The target is a DUF2147 domain-containing protein from Acidithiobacillus.

Target sequence: MCYRLALAILVVLGAALRSQPVWARDESICGVWATSHGEAYIRIYRVDGLFDGISLPSAEASVAAARAHHQPVILSGFAASPDHPGLYRYGRIFDPRNGQHFQGRLTLESEDRLKVYGYLGFSWLGGSTHWRRVATRSCSLSADAATAGKEHVP

Starting nanobody, numbered sequentially along the chain: QVQLVESGGGSVQAGGSLRLSCAASGNTSSVKAMGWFRQAPGKEREGVAALRPSTGRTYYADSVKGRFTVSLDNAKNTVYLQMNSLKPEDTALYYCAAIDLDPETDDPMIPFSVYWGQGTQVTVSA

A model of the two together, with the target as the first chain:
């Protein structure tokens, strides 16, 4: 066997297996996430090629119900990073307690663990917390009832 | 709750100086960073300077480094921004912020809590 072909195959197979974790191929941040103490639920979904997240009144509530109850959009405008699977950047995080927005970065650390990093002005001036997936992996809101004219809520 | 009141804004010619003050009141025991931010019309809010009260360490945006100095008077719970060699590009609404980077006592949807002042206008004419 040609040593170049054998070496190339082993390098490619090894690199592909190690450089792309199994969870990154079939997963996204979409779904229902519980905050670190389980006191709030965020539904992450895709809109216009980006990812938004709305607070839910309960883990089982639809986005339509959340909008009817004036629940805040917590995450907005997150973009997947094709060269860094599981990393979502350039989004904003909204704090409903004081009405403020932060720059954000999301990292899918495992299929059920999301690192949420918010920062203010300086990329080092921030903090992280972890959310746990509790339901669905769907990026679509079609199962949440009719949604004609729906957009993310600011 | 923390309340912040900025003062010291105004108009000055390029090359001039201004000193902004931010008086903090309320429960400041959990504040881990304090800083100054600015927003010009039609632009995003950006960080200008920050400090960590526990160590006194300071941080600056590249655009203001060497011209601006942030400091803290613990006795007065007041953060200052000394702005020297002002340029027209420094024209903005300046905000003080108090930042809690350790949100353990809350169940945060977000990784930290921030308190903002009302803002004070700085205008630098050419």
């Amino acid at each position: 066997m040609c040593y170049r072909l054998a070496l190339a195959i082993l390098v490619v197979l090894g690199a592909a297996l190690r450089s792309q974790p199994v969870w990154a191929r079939d997963e996204s941040i979409c779904g229902v996430w519980a905050t670190s103490h389980g006191e709030a639920y965020i539904r992450i979904y895709r809109v216009d090629g980006l990812f938004d997240g709305i607070s839910l009144p309960s883990a089982e509530a639809s986005v339509a119900a959340a909008r009817a109850h004036h629940q805040p959009v917590i995450l907005s405008g997150f973009a997947a990073s094709p060269d860094h699977p599981g990393l979502y950047r350039y989004g904003r995080i909204f704090d409903p307690r004081n009405g403020q927005h932060f720059q954000g970065r999301l990292t899918l650390e495992s299929e059920d663990r999301l690192k949420v990093y918010g920062y203010l002005g300086f990329s080092w001036l921030g903090g992280s917390t972890h959310w746990r997936r509790v339901a669905t992996r769907s990026c679509s809101l079609s199962a949440d009832a009719a949604t004609a004219g729906k957009e993310h809520v600011p | 709750q923390v309340q912040l009141v900025e003062s010291g804004g105004g108009s000055v010619q390029a090359g001039g100086s201004l000193r902004l003050s931010c008086a903090a009141s309320g429960n400041t025991s959990s504040v881990k960073a304090m800083g100054w931010f600015r927003q010009a019309p039609g632009k995003e809010r950006e960080g200008v300077a920050a400090l960590r009260p526990s160590t006194g360490r300071t941080y600056y945006a590249d655009s203001v480094k060497g011209r601006f100095t942030v400091s803290l008077d613990n006795a007065k719970n007041t953060v200052y921004l000394q702005m020297n060699s002002l340029k027209p590009e420094d024209t903005a609404l300046y905000y003080c912020a108090a930042i809690d980077l350790d949100p353990e006592t809350d169940d945060p949807m977000i990784p930290f809590s921030v308190y903002w002042g009302q803002g004070t206008q700085v205008t630098v004419s050419a």

Everything said here about structures and binding comes from computational prediction, not measurement.

The first trial is P108L, in the binder's CDR3, and predicted binding is essentially unchanged. Pro108 only grazes the target's Thr35, Ser36, Thr129 and Trp131, and leucine is similarly loose beside Arg97. Neither side chain seems to contribute much, so the starting sequence remains the working design.

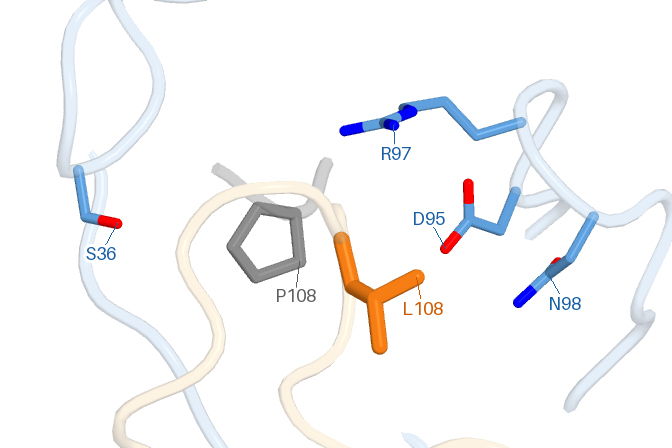
P108L near target Ser36, Asp95, Arg97 and Asn98, with the old side chain gray, the new one orange and target residues blue. In every panel, a dashed line is a polar contact in that particular model; only those that persist from model to model count as bonds in the text.

F112T, also in CDR3, reduces predicted binding and is dropped. Phe112 lies against the target's Phe102, Gly118, Tyr119 and Gly126. Glycines leave backbone exposed for a flat ring to cover, which a short, polar threonine probably cannot do. The model cannot place this variant reliably, so that explanation rests on the old contacts.

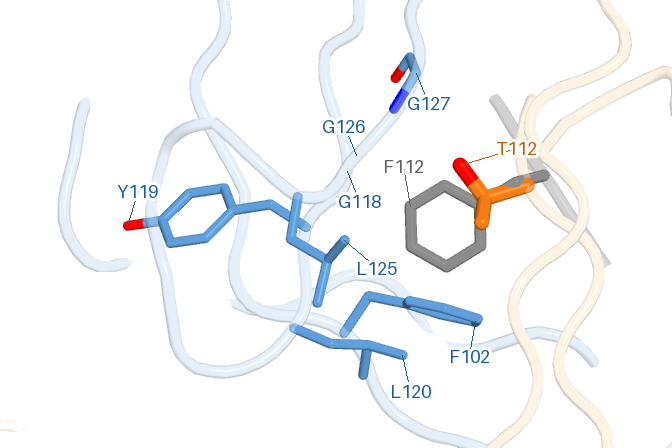
F112T with target Phe102, Gly118, Tyr119 and Gly126.

With I110Y, the binder is about as likely to bind as before, by the model. CDR3's Ile110 contacts the target's Ile93, Asp95 and Phe102, whereas tyrosine lies against Ile74, Asp95, Pro96, Arg97 and Trp131. The binder's Asp107 gains hydrogen bonds, but its Met109 loses target Ile42 and Ile74. Gains and losses appear to cancel, and the working design stays put.

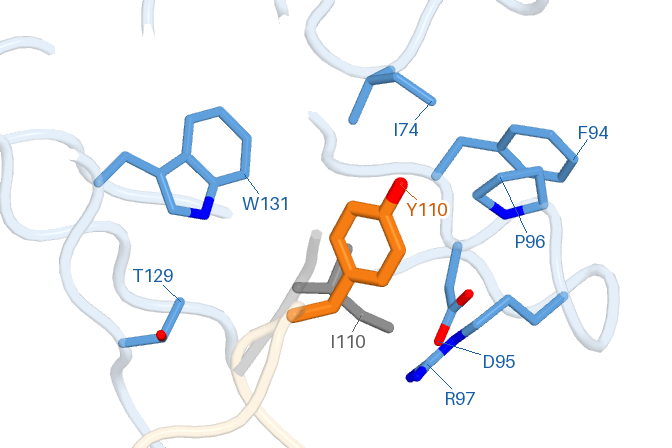
I110Y with target Ile74, Asp95, Pro96, Arg97 and Trp131.

I110Q lowers predicted binding, so isoleucine stays. No dependable pose emerges. A plausible reading is that glutamine's polar amide suits the greasy surface of target Ile93 and Phe102 poorly, and that it lacks the broad ring with which tyrosine finds other partners.

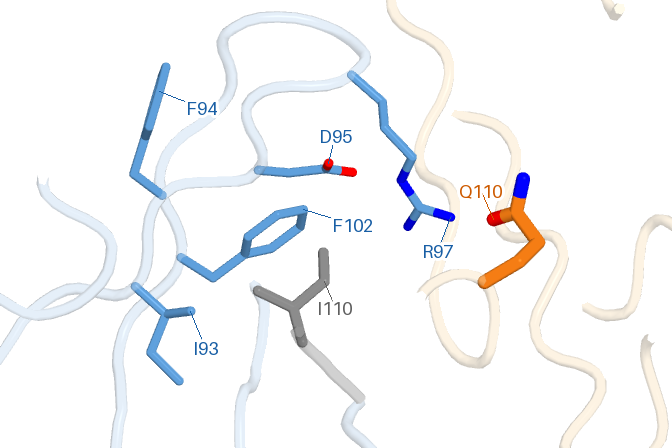
I110Q overlaid on the earlier design's pose, with target Ile93, Asp95 and Phe102.

The next trial combines D107T, F112N and V114M in CDR3. The variant is less likely to bind, by the model, and is discarded. Originally, Asp107 just brushes target Glu39, Phe112 covers the glycine-rich patch, and Val114 sits against target Phe102 and Leu120 while its backbone hydrogen-bonds to Asn98. The new pose is uncertain. Losing the ring is a reasonable suspect given F112T, but the three effects cannot be separated.

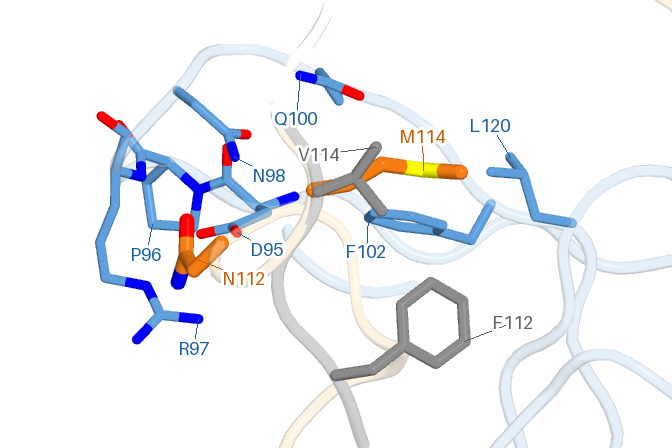
F112N and V114M overlaid on the earlier design's pose, with target Asn98, Gln100, Phe102 and Leu120.

P108N makes no real difference to predicted binding and is not kept. Asparagine trades proline's faint contacts for an equally faint one with target Thr129. Since leucine is also neutral, this position looks tolerant of both polar and nonpolar side chains.

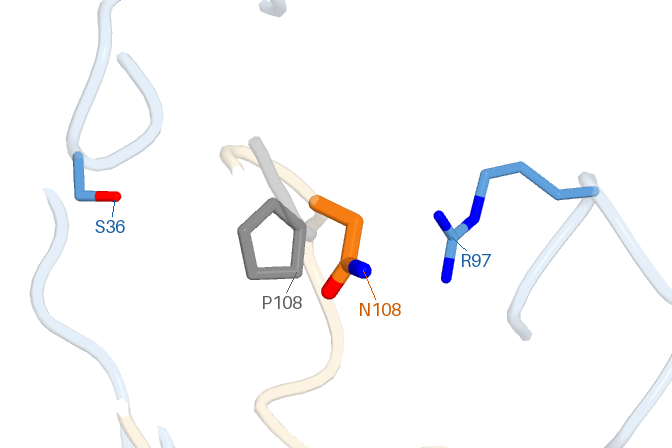
P108N beside target Ser36 and Arg97.

After D107N, predicted binding again holds level. Where aspartate hardly reaches the like-charged target Glu39, neutral asparagine hydrogen-bonds to Asp95 and rests against Arg97. Meanwhile the binder's Ile99 loses target Leu120. A new hydrogen bond evidently need not bring a net gain, and the working design is still the starting one.

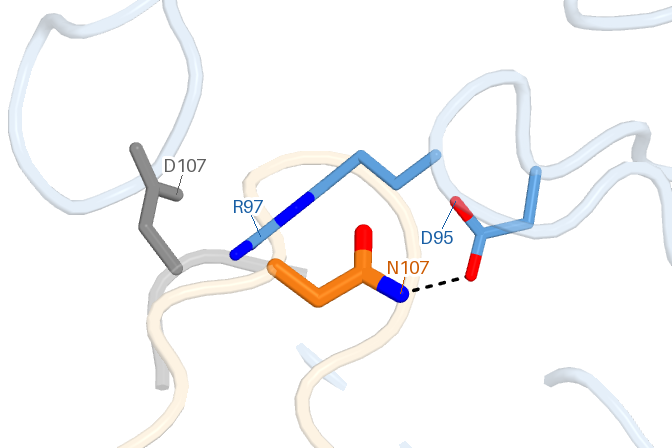
D107N with target Asp95 and Arg97, the old binder overlaid on the new pose.

I110L improves predicted binding and becomes the working design. Leucine keeps isoleucine's contacts with target Ile93 and Phe102, leaves Asp95 and reaches Val116 and Gly118. The binder's Met109 takes up contact with Asp95, though a few contacts elsewhere disappear. The two side chains are equally large, so shape is the likely explanation: branching farther from the backbone seems to fit this hydrophobic patch better.

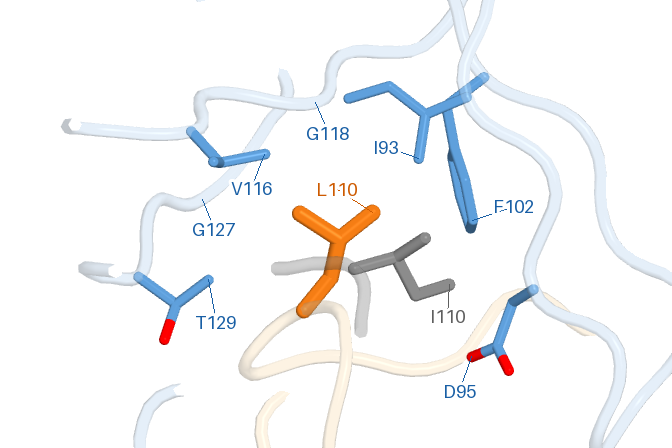
I110L with target Ile93, Asp95, Phe102, Val116 and Gly118.

D106P, in CDR3, makes the binder more likely to bind, by the model, and is carried forward. Aspartate and proline both only skim target Arg97, but the neighbouring binder residue Thr105 now settles against Arg97 and Asn98. Proline restricts the backbone, so it may help by holding the loop in a useful shape.

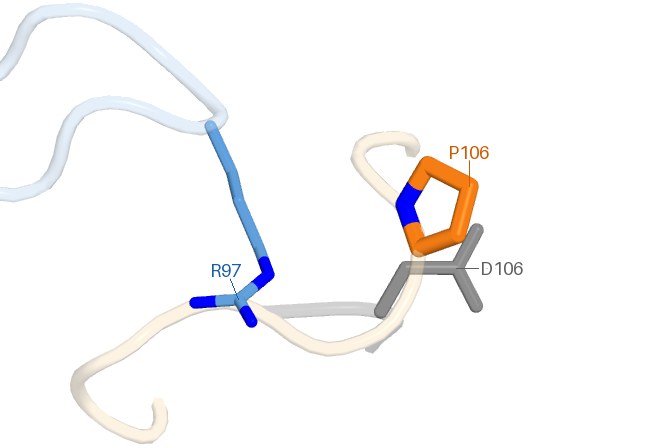
D106P beside target Arg97.

With P111I, predicted binding falls sharply, and the mutation is rejected. CDR3's Pro111 rests on target Ser128. Isoleucine touches more, adding Ile93, Gly118 and Gly127, but the pose shifts. Despite a new salt bridge from binder Asp107 to target Arg97, the binder's Arg52 loses target Trp124, and Met109 loses its backbone hydrogen bond to target Asp95. The added contacts seem to come at the expense of the overall fit.

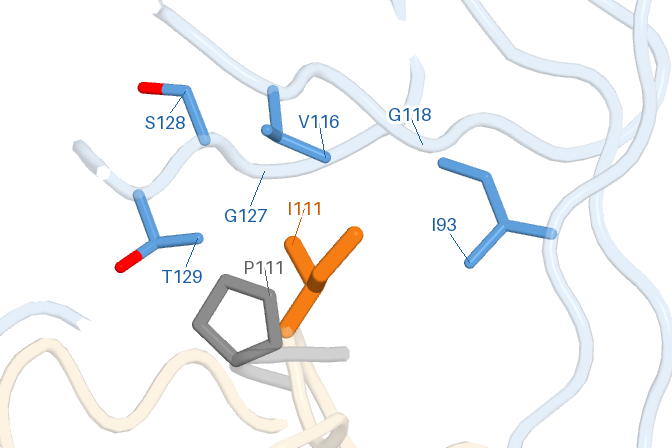
P111I with target Ile93, Gly118, Gly127 and Ser128, the old binder overlaid on the new pose.

P111S leaves the binder far less likely to bind, by the model, so proline is retained. Serine hydrogen-bonds to the backbone of target Ser128, where proline simply packs. However, binder Thr105 leaves target Arg97 and Asn98, and binder Asp107 ends up near the like-charged target Asp95. That both a bulky and a small replacement fare badly suggests that proline's backbone constraint matters here.

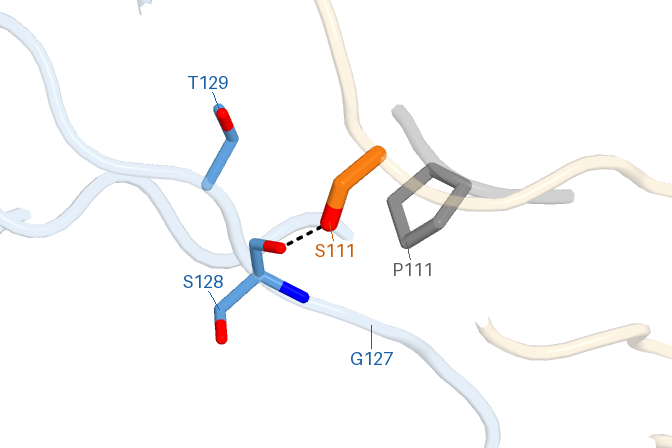
P111S with target Gly127, Ser128 and Thr129.

S113Y greatly reduces predicted binding and is set aside. In the working design, CDR3's Ser113 hydrogen-bonds to target Asn98. Tyrosine makes only glancing contact with Asp95, Arg97 and Asn98, and the binder's Met109 loses both its packing and its backbone bond with Asp95. The ring is probably too large to sit beside this polar target loop without disturbing its neighbours.

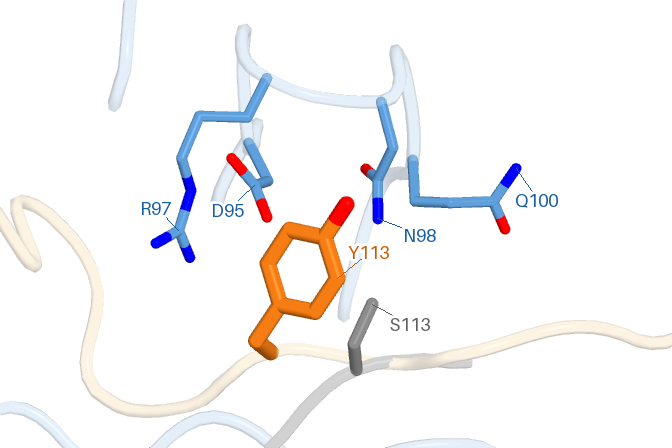
S113Y with target Asp95, Arg97, Asn98 and Gln100.

Predicted binding drops with V114L, and valine stays. Both residues contact target Phe102 and Leu120, but leucine loses the backbone hydrogen bond that valine makes to Gln100 in the working design. Binder Ser113 also loses its bond to target Asn98. The longer side chain may push this stretch of CDR3 slightly out of hydrogen-bonding position.

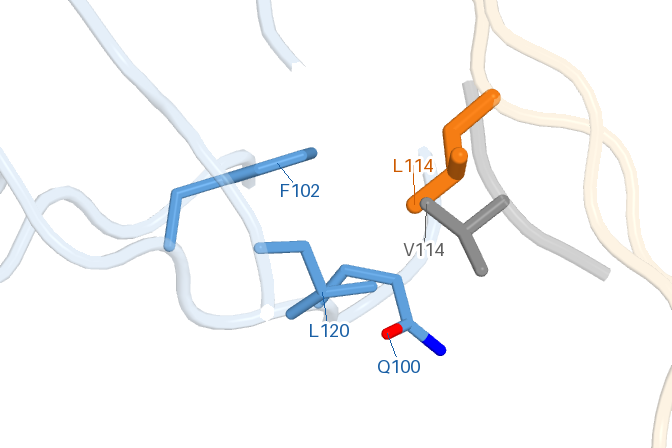
V114L with target Gln100, Phe102 and Leu120.

L101Y, D107G and P108Q, made together in CDR3, improve predicted binding and all enter the working design. Leu101 has no consistent partner, while tyrosine lies on target Gly126 and hydrogen-bonds to its backbone. At binder position 107, a backbone bond to target Arg97 gives way to one with Glu39, and Gln108 is as loosely engaged as the proline was. Binder Thr105 loses its packing, and Met109 its backbone bond to target Asp95. The tyrosine is an appealing explanation for the gain, but no variant tests it alone.

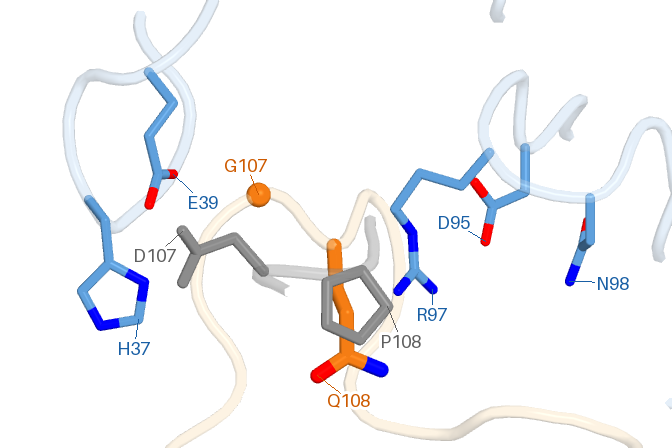
D107G and P108Q with target Glu39, Asp95, Arg97 and Asn98.

F112R cuts predicted binding severely and is not adopted. Phenylalanine now covers target Phe102, Gly118, Gly126 and Gly127, and the arginine variant has no trustworthy pose. A flexible, charged side chain is presumably a poor match for this flat, uncharged surface, consistent with the other polar replacements tried here.

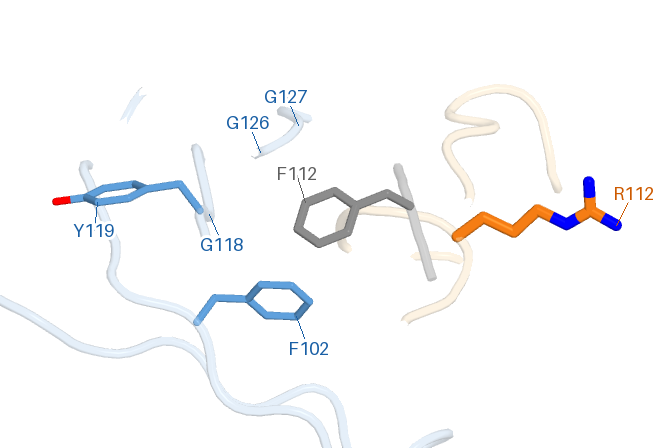
F112R with target Phe102, Gly118, Gly126 and Gly127.

With G107A, the binder is more likely to bind, by the model, and the mutation is kept. Glycine's backbone bond to target Glu39 disappears, and alanine only brushes Asp95, Arg97 and Asn98. However, the backbones of binder Gln108 and Met109 both gain hydrogen bonds to target Asp95. Alanine is less flexible than glycine and may favor the loop shape that makes those bonds.

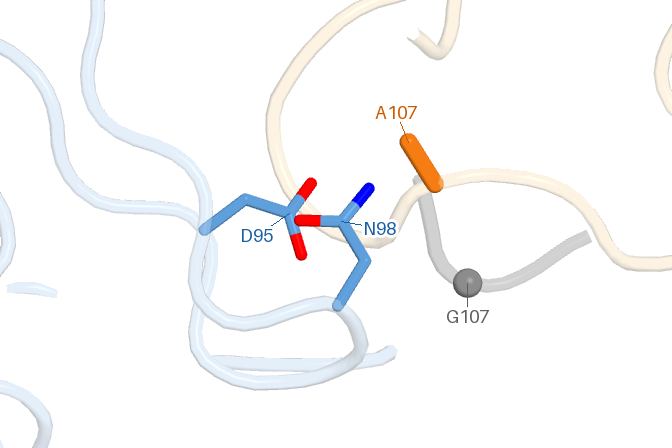
G107A with target Asp95 and Asn98, the old binder overlaid on the new pose.

This is the best design overall, carrying L101Y, D106P, D107A, P108Q and I110L. Its predicted binding is greatly improved over the start, and its interface is modelled with confidence.

Final sequence: QVQLVESGGGSVQAGGSLRLSCAASGNTSSVKAMGWFRQAPGKEREGVAALRPSTGRTYYADSVKGRFTVSLDNAKNTVYLQMNSLKPEDTALYYCAAIDYDPETPAQMLPFSVYWGQGTQVTVSA

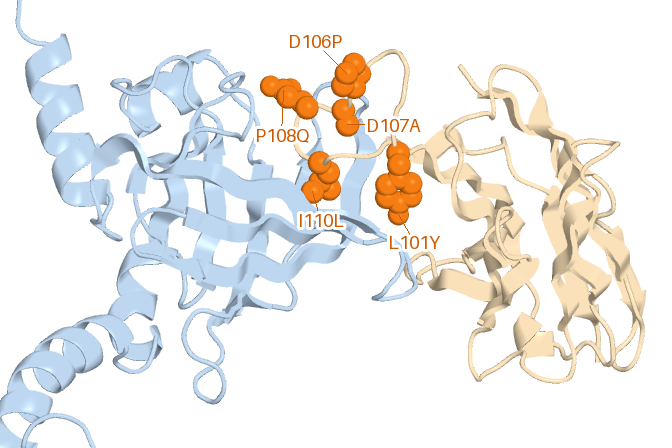
The final complex, with the target pale blue, the binder pale orange and side chains that differ from the start as orange spheres.

Against this target, the predictions favor a hydrophobic CDR3 core with closely matched shapes. That means leucine at binder position 110 against target Ile93 and Phe102, proline at 111 on Gly127 and Ser128, phenylalanine at 112 over Phe102 and the glycines, and compact valine at 114 against Phe102 and Leu120.

Around that core, binder Met109 packs on target Ile42, Ile74 and Pro96, and binder Tyr101 covers Gly126. The binder's framework residues Phe37 and Trp116 meet target Leu120, while CDR2's Ala50, Arg52 and Tyr59 meet Trp124. None of these was varied alone, so their support comes from modelled contacts.

Beside the target's polar loop at Asp95 to Asn98, the predictions favor proline at binder position 106, alanine over glycine at 107 and a small serine at 113, apparently because they help position the loop for hydrogen bonding. Position 108 is forgiving. They argue against glutamine at 110, polar or charged residues at 112, replacing Pro111, and extra bulk at 113 or 114, even when a mutation offers a new contact of its own.